# Designing a minibinder for a Myxococcota DUF4166 protein

This site posed a problem of mixed chemistry. On a DUF4166 domain-containing protein from Myxococcota, a 64-residue minibinder had to cover leucines, prolines and tryptophans while accommodating the arginines beside them. Nonpolar side chains favor burial, but burying a charge without a partner is costly.

Target sequence: MPAPHCQLAEGAQARAREQPHRAYYLSCVGRWRCELDMRITDTERLRHSEMPLLDRVALRLVSAWPAWLGRLRLDTSVHFEGPVVVHTTRVRWLGLPMMLSVERIEFDDDGRSFTLEGEQRVAPLWWRARAVVGAGEVDEDTEHARYRLTWLGAPLQQSTIRGADALALHQLGPGFEGTQHLRRLSGDLP

Starting binder: DLEEFIRRFFDAFSDVVSDGEEELYERLFSPEFYERLREAIRNNPDFRPEDFFRFFFSFYDEVR

Here is the predicted structure of the unmutated complex.
Amino acid sequence: MPAPHCQLAEGAQARAREQPHRAYYLSCVGRWRCELDMRITDTERLRHSEMPLLDRVALRLVSAWPAWLGRLRLDTSVHFEGPVVVHTTRVRWLGLPMMLSVERIEFDDDGRSFTLEGEQRVAPLWWRARAVVGAGEVDEDTEHARYRLTWLGAPLQQSTIRGADALALHQLGPGFEGTQHLRRLSGDLP
Amino acid sequence: DLEEFIRRFFDAFSDVVSDGEEELYERLFSPEFYERLREAIRNNPDFRPEDFFRFFFSFYDEVR
């Protein structure tokens, strides 16, 4: 069963009905473990993209990451700070932090659209943040969000499909395609 | 297993380096790089892929 922290109080549920895109993100609140499947679909497009060299190398390595090397652990958290959604993703390898992404989502008054701003940092260049800037919308069915953003210096299209205790993200960038399957991390759930 | 990881790392670079980055690629994968890598491995009997990352980025900062 889904964690009860996704239940809304009466007043919050009334506000969610007025702003469906906020309700969508309220359902995403929590911590998640991500399984990433990254695939290079067009090496030439990736090579000539605006993505910095070391980021292209990292992407290429992740796309063919063998199990014997030790799994990459991706954890994502979503929470609200007042009216703003904070979406944080951490990647670890053998206990070592490899990436941190912090993104803030602000909702427009139209009940559908949002903007996104944030930063990404990739080891070992922790002092060098990559800006994340984007915008998107939640579909009318309130089960899908679609957005475009700058990711590691390159444009990325992303869509998210919410399930009961699962999320699926689909990513499309210059010459690569990613799929993330997220399962809610709740050690408190029986 | 380390050798295979390092080979995968080289392949990744080779696959994604662009025309404007060929000079950097040649400086990175020079005889000096290989000599220093071999020395680093010899000096650390438990050399692991994460040690390679540290070695590589240190060398990268020197030559870029």

All structures and binding effects described here were computed, not measured in a laboratory. The binder met the target through helix 1, the following loop and helix 4. Each candidate was built on, and compared with, the best design so far, and its swaps were dropped unless described as kept.

## Helix 1, its loop and the target's arginines

The first candidate combined D15E, S18W and E50L. The binder's Asp15 had formed a salt bridge with target Arg60, its Ser18 had touched target Arg47, and its Glu50 had lain against target Trp93 and Leu96. Affinity was estimated to be far lower than the starting design's. No reliable bound arrangement emerged, so the responsible swap could not be identified.

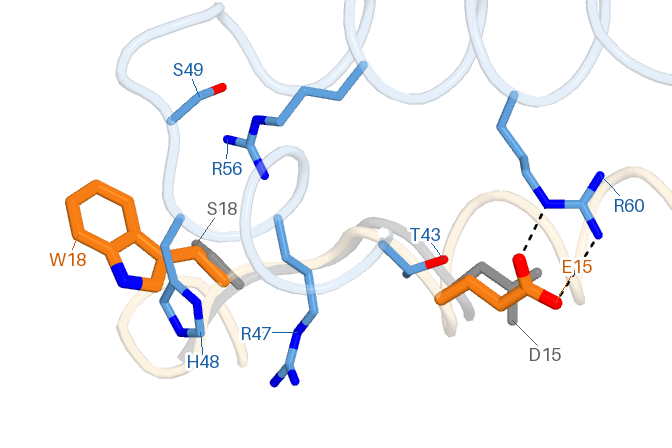
D15E and S18W near target Arg47, His48 and Arg60, with old side chains gray, new ones orange and target residues blue. Here and below, any dashes link polar atoms that lie close in one sampled model; the description keeps to bonds found in a majority of the models.

Next came V16I, V17L and E21D. The binder's Val16 had contacted target Arg56, Val57 and Arg60, its Val17 backbone had hydrogen-bonded to target Arg47, and its Glu21 had touched target Leu53 and paired with target Arg56. The model expected binding to hold. Ile16 traded target Arg60 for Leu46, Leu17 reached target Leu53, and Asp21 retained the salt bridge. These conservative swaps probably preserved the chemistry that mattered.

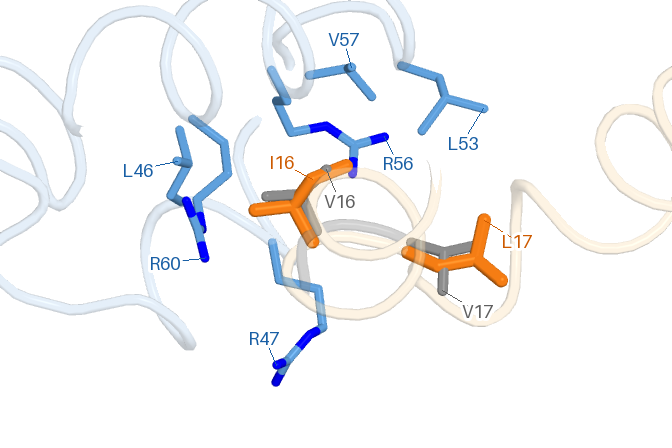
V16I and V17L beside target Leu46, Arg47, Leu53 and Arg56.

R8E, V17G and F57M followed. The binder's Arg8 had hydrogen-bonded to the backbone of target Ala64 and touched target Pro66, its Val17 had bonded to target Arg47, and its Phe57 had rested on target Leu54 and Pro124. The binder was predicted to grip far more loosely, and could not be placed with confidence. Glutamate cannot donate arginine's hydrogen bond, and glycine may have loosened the loop, but neither effect was isolated.

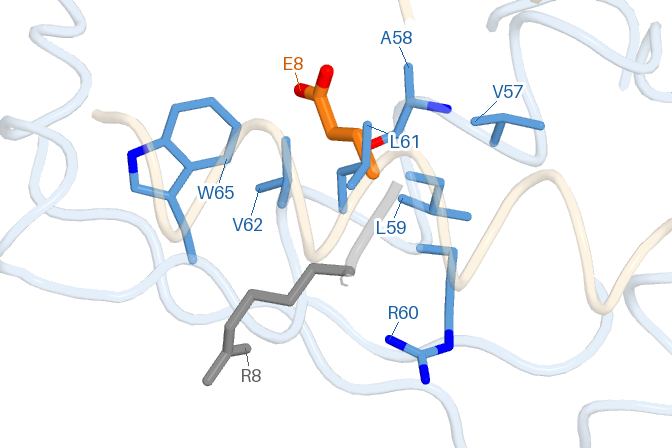
R8E, laid onto the earlier design's pose, near target Arg60, Leu61 and Trp65.

E4M and F9M changed two helix 1 residues, Glu4 against target Trp68 and Phe9 against target Leu61. The model suggested that recognition was essentially unaffected. Met4 maintained its contact, whereas Met9 only grazed target Leu61. The binder's Arg8 gained target Trp68 and its Ser18 lost target Arg47, so small changes may have canceled.

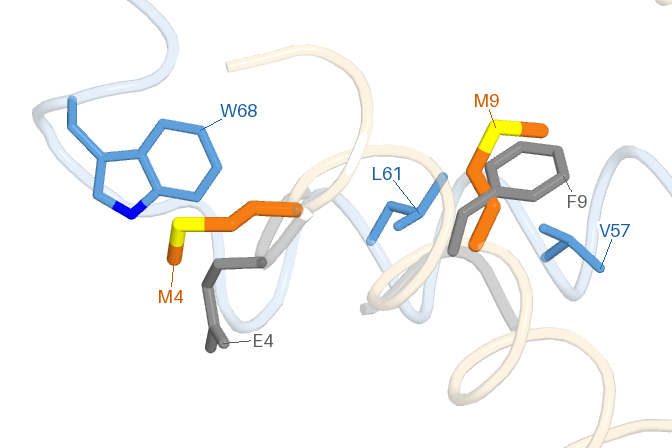
E4M and F9M with target Val57, Leu61 and Trp68.

R8Y and S18N replaced the binder's Arg8, beside target Ala64 and Pro66, and its Ser18, beside target Arg47. Affinity was estimated to be higher, and both swaps were kept in a new best design so far. Tyr8 lay against target Leu61, Ala64 and Pro66 and hydrogen-bonded to the backbone of target Leu61, Ala64 and Trp65. Asn18 added a hydrogen bond to the backbone of target Arg47. Either the ring's broader coverage or the extra polar bonding could have helped.

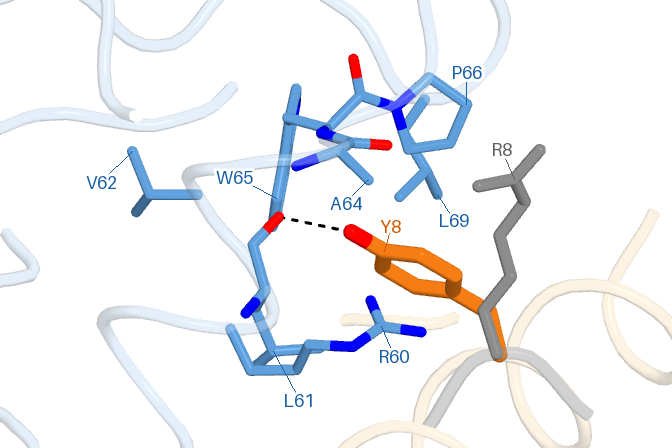
R8Y among target Leu61, Ala64, Trp65 and Pro66.

Another candidate carried E4R, F13A and N18D. The binder's Glu4 had touched target Trp68, its Phe13 had covered target Leu53 and its neighbors, and its Asn18 had bonded to the backbone of target Arg47. The model expected binding to fall. Arg4 stayed against target Trp68, but Ala13 scarcely reached target Val57, and Asp18 hydrogen-bonded to target His48 instead. Lost nonpolar coverage and the lost backbone bond were both plausible causes.

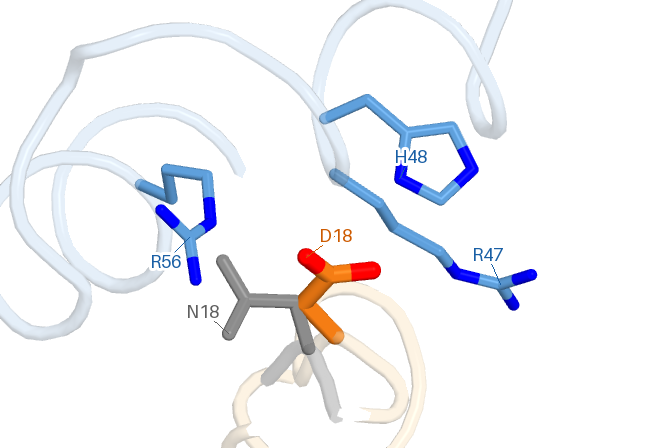
N18D beside target Arg47, His48 and Arg56.

## Helix 4 and the contacts around position 8

E21D, F57R and Y60N were tried together. The binder's Glu21 had paired with target Arg56, its Phe57 had touched target Leu54 and Pro124, and its Tyr60 had shared that leucine. The predicted grip was far looser, with no dependable placement of the binder. Since Asp21 had been tolerated earlier, suspicion fell on the two polar side chains facing a nonpolar patch.

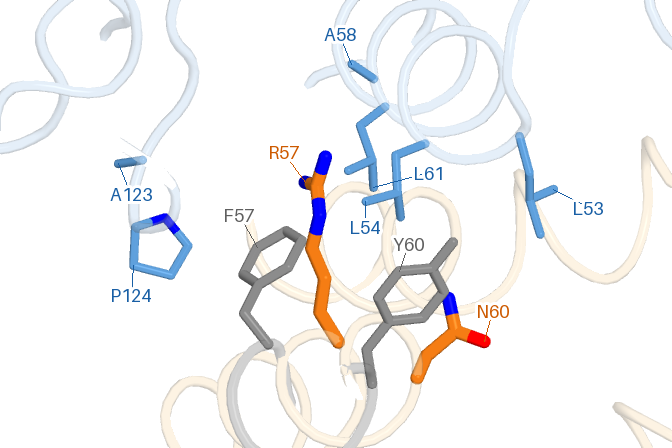
F57R and Y60N, laid onto the earlier design's pose, near target Leu54 and Pro124.

Y8F, E21R and F53I altered the binder's Tyr8, bonded to the target backbone around Ala64, its Glu21, paired with target Arg56, and its Phe53, against target Trp93 and Met98. The model suggested that recognition was severely hindered. Phe8 lost the hydrogen bonds but touched target Leu61, Ala64, Trp65, Pro66 and Leu69. Ile53 shifted to target Pro124, and Arg21 made no lasting contact. Replacing a salt bridge with like charges was a likely contributor.

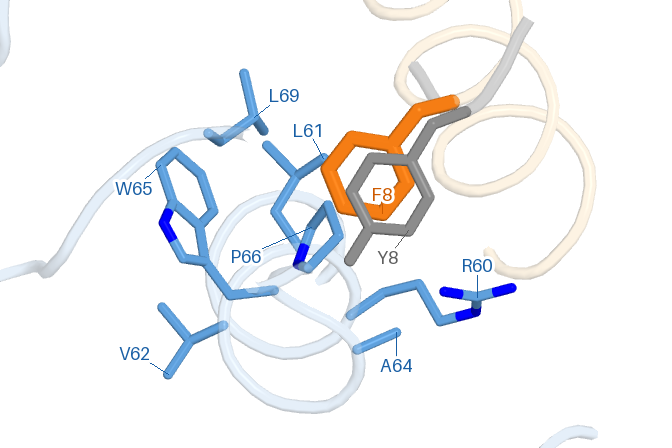
Y8F with target Leu61, Ala64, Trp65, Pro66 and Leu69.

The next swaps were Y8V, V17M and F57Y. The binder's Tyr8 had spanned target Leu61 to Pro66, its Val17 had bonded to target Arg47, and its Phe57 had met target Leu54 and Pro124. Estimated affinity was lower. Val8 reached only target Pro66, Met17 exchanged the backbone bond for contact with target Leu53, and Tyr57 added target Ala123. Valine was probably too short to replace the ring at position 8.

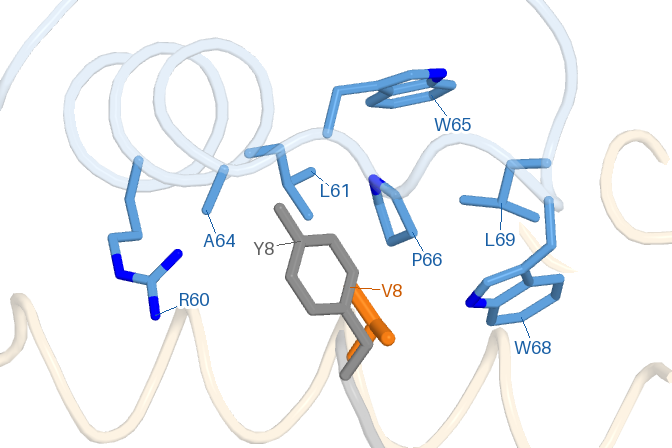
Y8V near target Leu61, Ala64 and Pro66.

E21F and F53W put new rings in place of the binder's Glu21, partner to target Arg56, and Phe53, neighbor to target Trp93 and Met98. The model expected binding to fall. Trp53 additionally reached target Leu61 and Val122 and hydrogen-bonded to the backbone of target Ala123, while Phe21 touched only target Leu53. The added contacts may not have repaid the missing salt bridge.

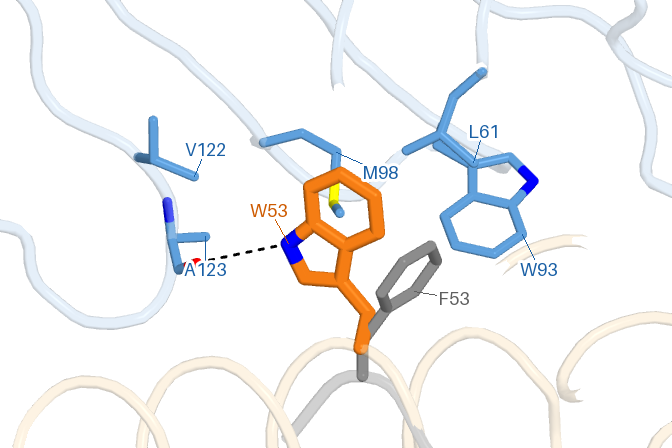
F53W among target Leu61, Trp93, Met98, Val122 and Ala123.

## The surfaces around target Arg60, Leu96 and Leu125

A12V, E21S and E50W replaced the binder's Ala12, against target Arg60 and Leu61, its Glu21, paired with target Arg56, and its Glu50, against target Leu96. The binder was predicted to hold on far more loosely, and its position was uncertain. Serine could not supply the salt bridge, and branched valine may have crowded the helix contact, though these remained conjectures.

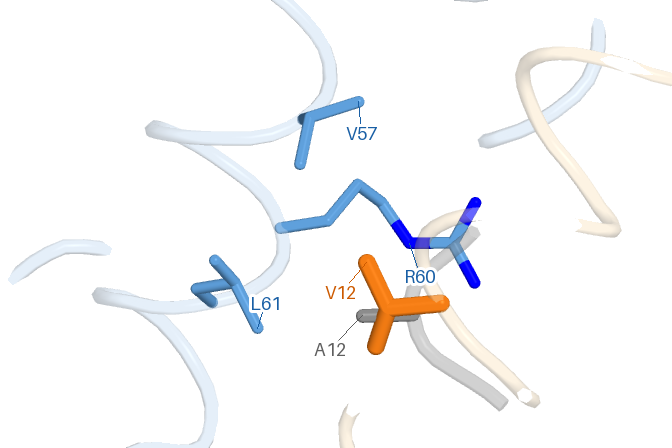
A12V beside target Val57, Arg60 and Leu61.

A12Y and F57W enlarged the binder's Ala12, facing target Arg60 and Leu61, and its Phe57, facing target Leu54 and Pro124. The model suggested much poorer recognition. Trp57 retained the same partners and Tyr12 added target Ala64. However, the binder's Tyr8 lost its packing against target Ala64 and its bond to target Trp65, and its Asp15 no longer nestled against target Arg60. Bulk at position 12 may have displaced these neighbors.

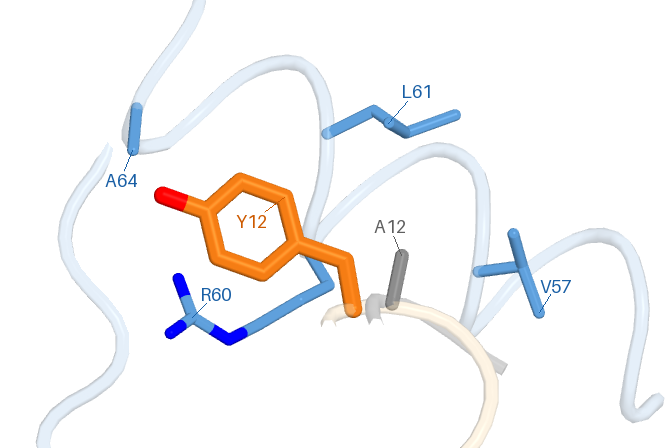
A12Y with target Arg60, Leu61 and Ala64.

F53L and D61F both lay in helix 4, where Phe53 had touched target Trp93 and Met98 and Asp61 had lacked a steady partner. Estimated affinity was close to that of the best design so far. Leu53 made no persistent contact, while Phe61 reached target Leu125 and Trp127. One nonpolar contact may have offset the loss of another.

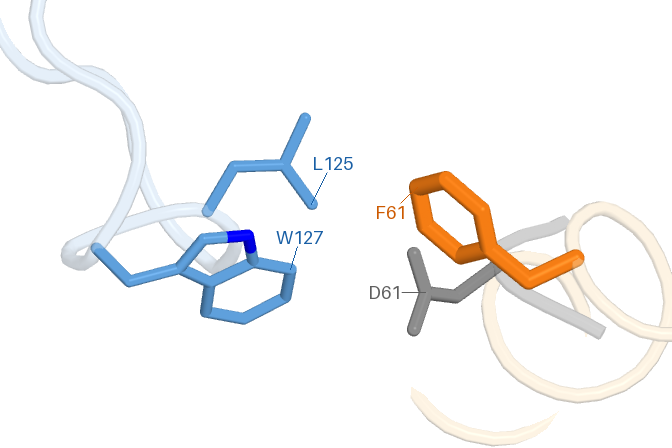
D61F beside target Leu125 and Trp127.

Y8F, E50F and D61F replaced the binder's Tyr8, bonded to the target backbone, its Glu50, against target Leu96, and its unpartnered Asp61. The model expected binding to rise, and all three swaps were kept. Phe8 again spread from target Leu61 to Leu69, Phe50 covered target Leu96, Met98 and Ala123, and Phe61 met target Leu125 and Arg128. Wider nonpolar coverage probably helped, although no single swap could be credited. Tyrosine's hydroxyl was evidently dispensable in this combination.

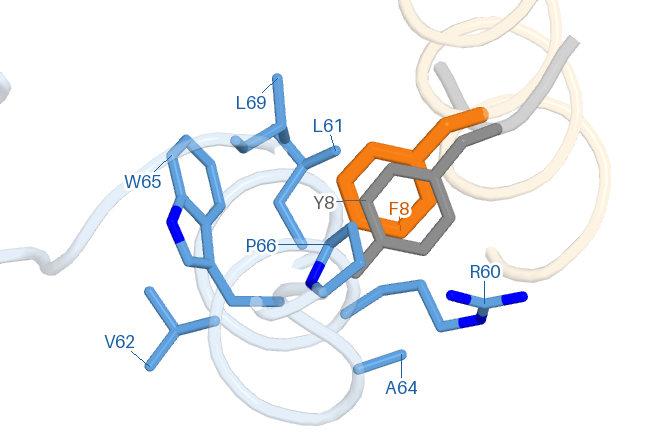
Y8F against target Leu61, Trp65, Pro66 and Leu69.

## The contacts with target Trp93 and Leu54

F5Y and E21Q changed the binder's Phe5, against target Trp68, Leu69 and Trp93, and its Glu21, paired with target Arg56. The predicted grip was far looser than that of the best design so far. Tyr5 lost target Trp93, and Gln21 offered target Arg56 only a neutral hydrogen bond. A hydroxyl in nonpolar surroundings, the missing charge, or both could have been responsible.

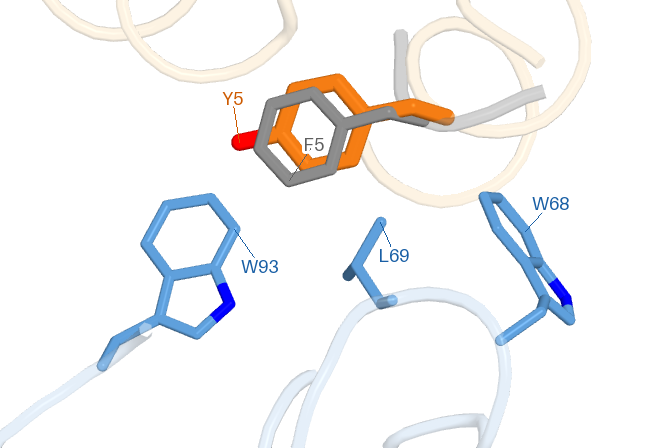
F5Y with target Trp68, Leu69 and Trp93.

F5V and Y60I substituted branched side chains for the binder's Phe5, beside target Trp68, Leu69 and Trp93, and its Tyr60, beside target Leu54. The model suggested that recognition suffered greatly, and gave no trustworthy complex. The shorter side chains may have failed to reach the target or destabilized the binder's helices.

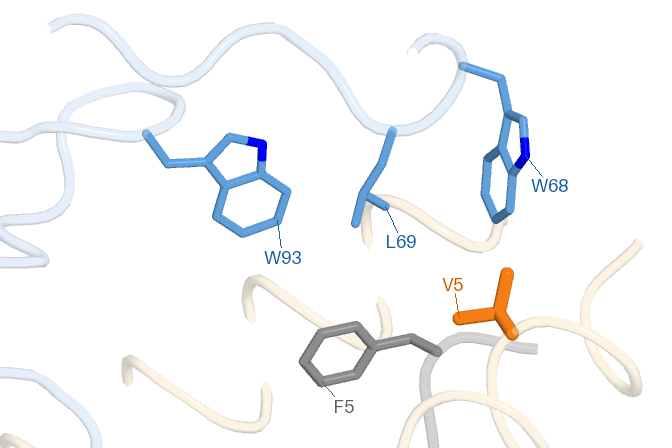
F5V near target Trp68, Leu69 and Trp93.

F13V, F53L and F57V trimmed three binder rings. Phe13 had touched target Leu53 and Val57, Phe53 target Trp93 and Met98, and Phe57 target Leu54 and Pro124. Affinity was estimated to be higher, and the swaps were kept. The binder's Val13 retained target Val57, its Leu53 only brushed the surface, and its Val57 met target Pro124 and Leu125. Its Phe9 gained target Val57 and its Phe61 gained target Leu54, although its Phe5 lost target Trp68. Less bulk may have let the remaining rings settle better, but the contacts alone did not establish this.

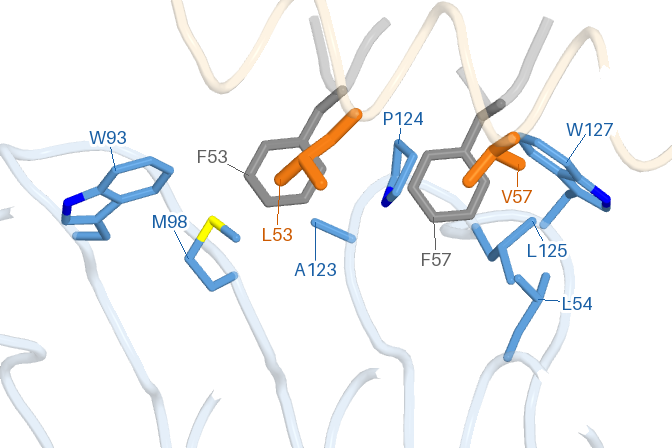
F57V and F53L near target Trp93, Met98, Pro124 and Leu125.

## What the target wants from a binder

That candidate was the best overall, carrying R8F, F13V, S18N, E50F, F53L, F57V and D61F relative to the start. Its predicted binding was far stronger than the starting design's, and its interface was modeled with confidence.

Final binder: DLEEFIRFFFDAVSDVVNDGEEELYERLFSPEFYERLREAIRNNPDFRPFDFLRFFVSFYFEVR

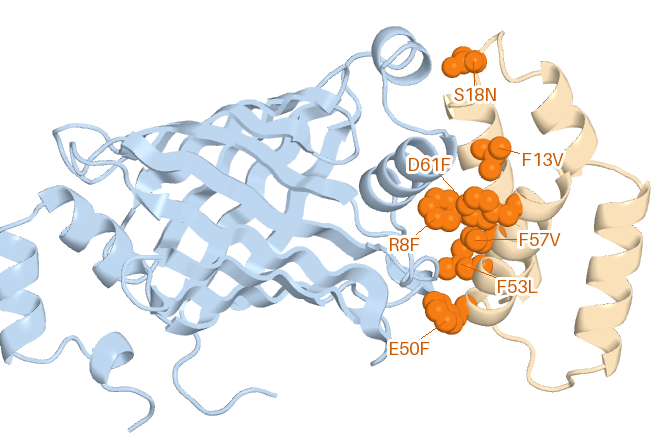
The whole final complex, with the target pale blue, the binder pale orange and side chains that differ from the start as orange spheres.

The predictions favored aromatic coverage of the target's nonpolar patches, with binder Phe5 on target Leu69 and Trp93, Phe8 along target Leu61 to Leu69, Phe50 on target Leu96 and Met98, and Tyr60 and Phe61 around target Leu54 and Leu125. Between these rings they favored moderate bulk, with alanine at binder position 12, valine at 13 and 57, and leucine at 53.

At the polar edge, they favored binder Asp15 against target Arg60, Asn18 against the backbone of target Arg47, and an acid at binder position 21 against target Arg56. Every candidate that removed that acid fared worse, as did those that enlarged Ala12, replaced Phe5 or Tyr60, or put valine or glutamate at position 8. Those changes are best avoided, though each was tested only alongside other swaps.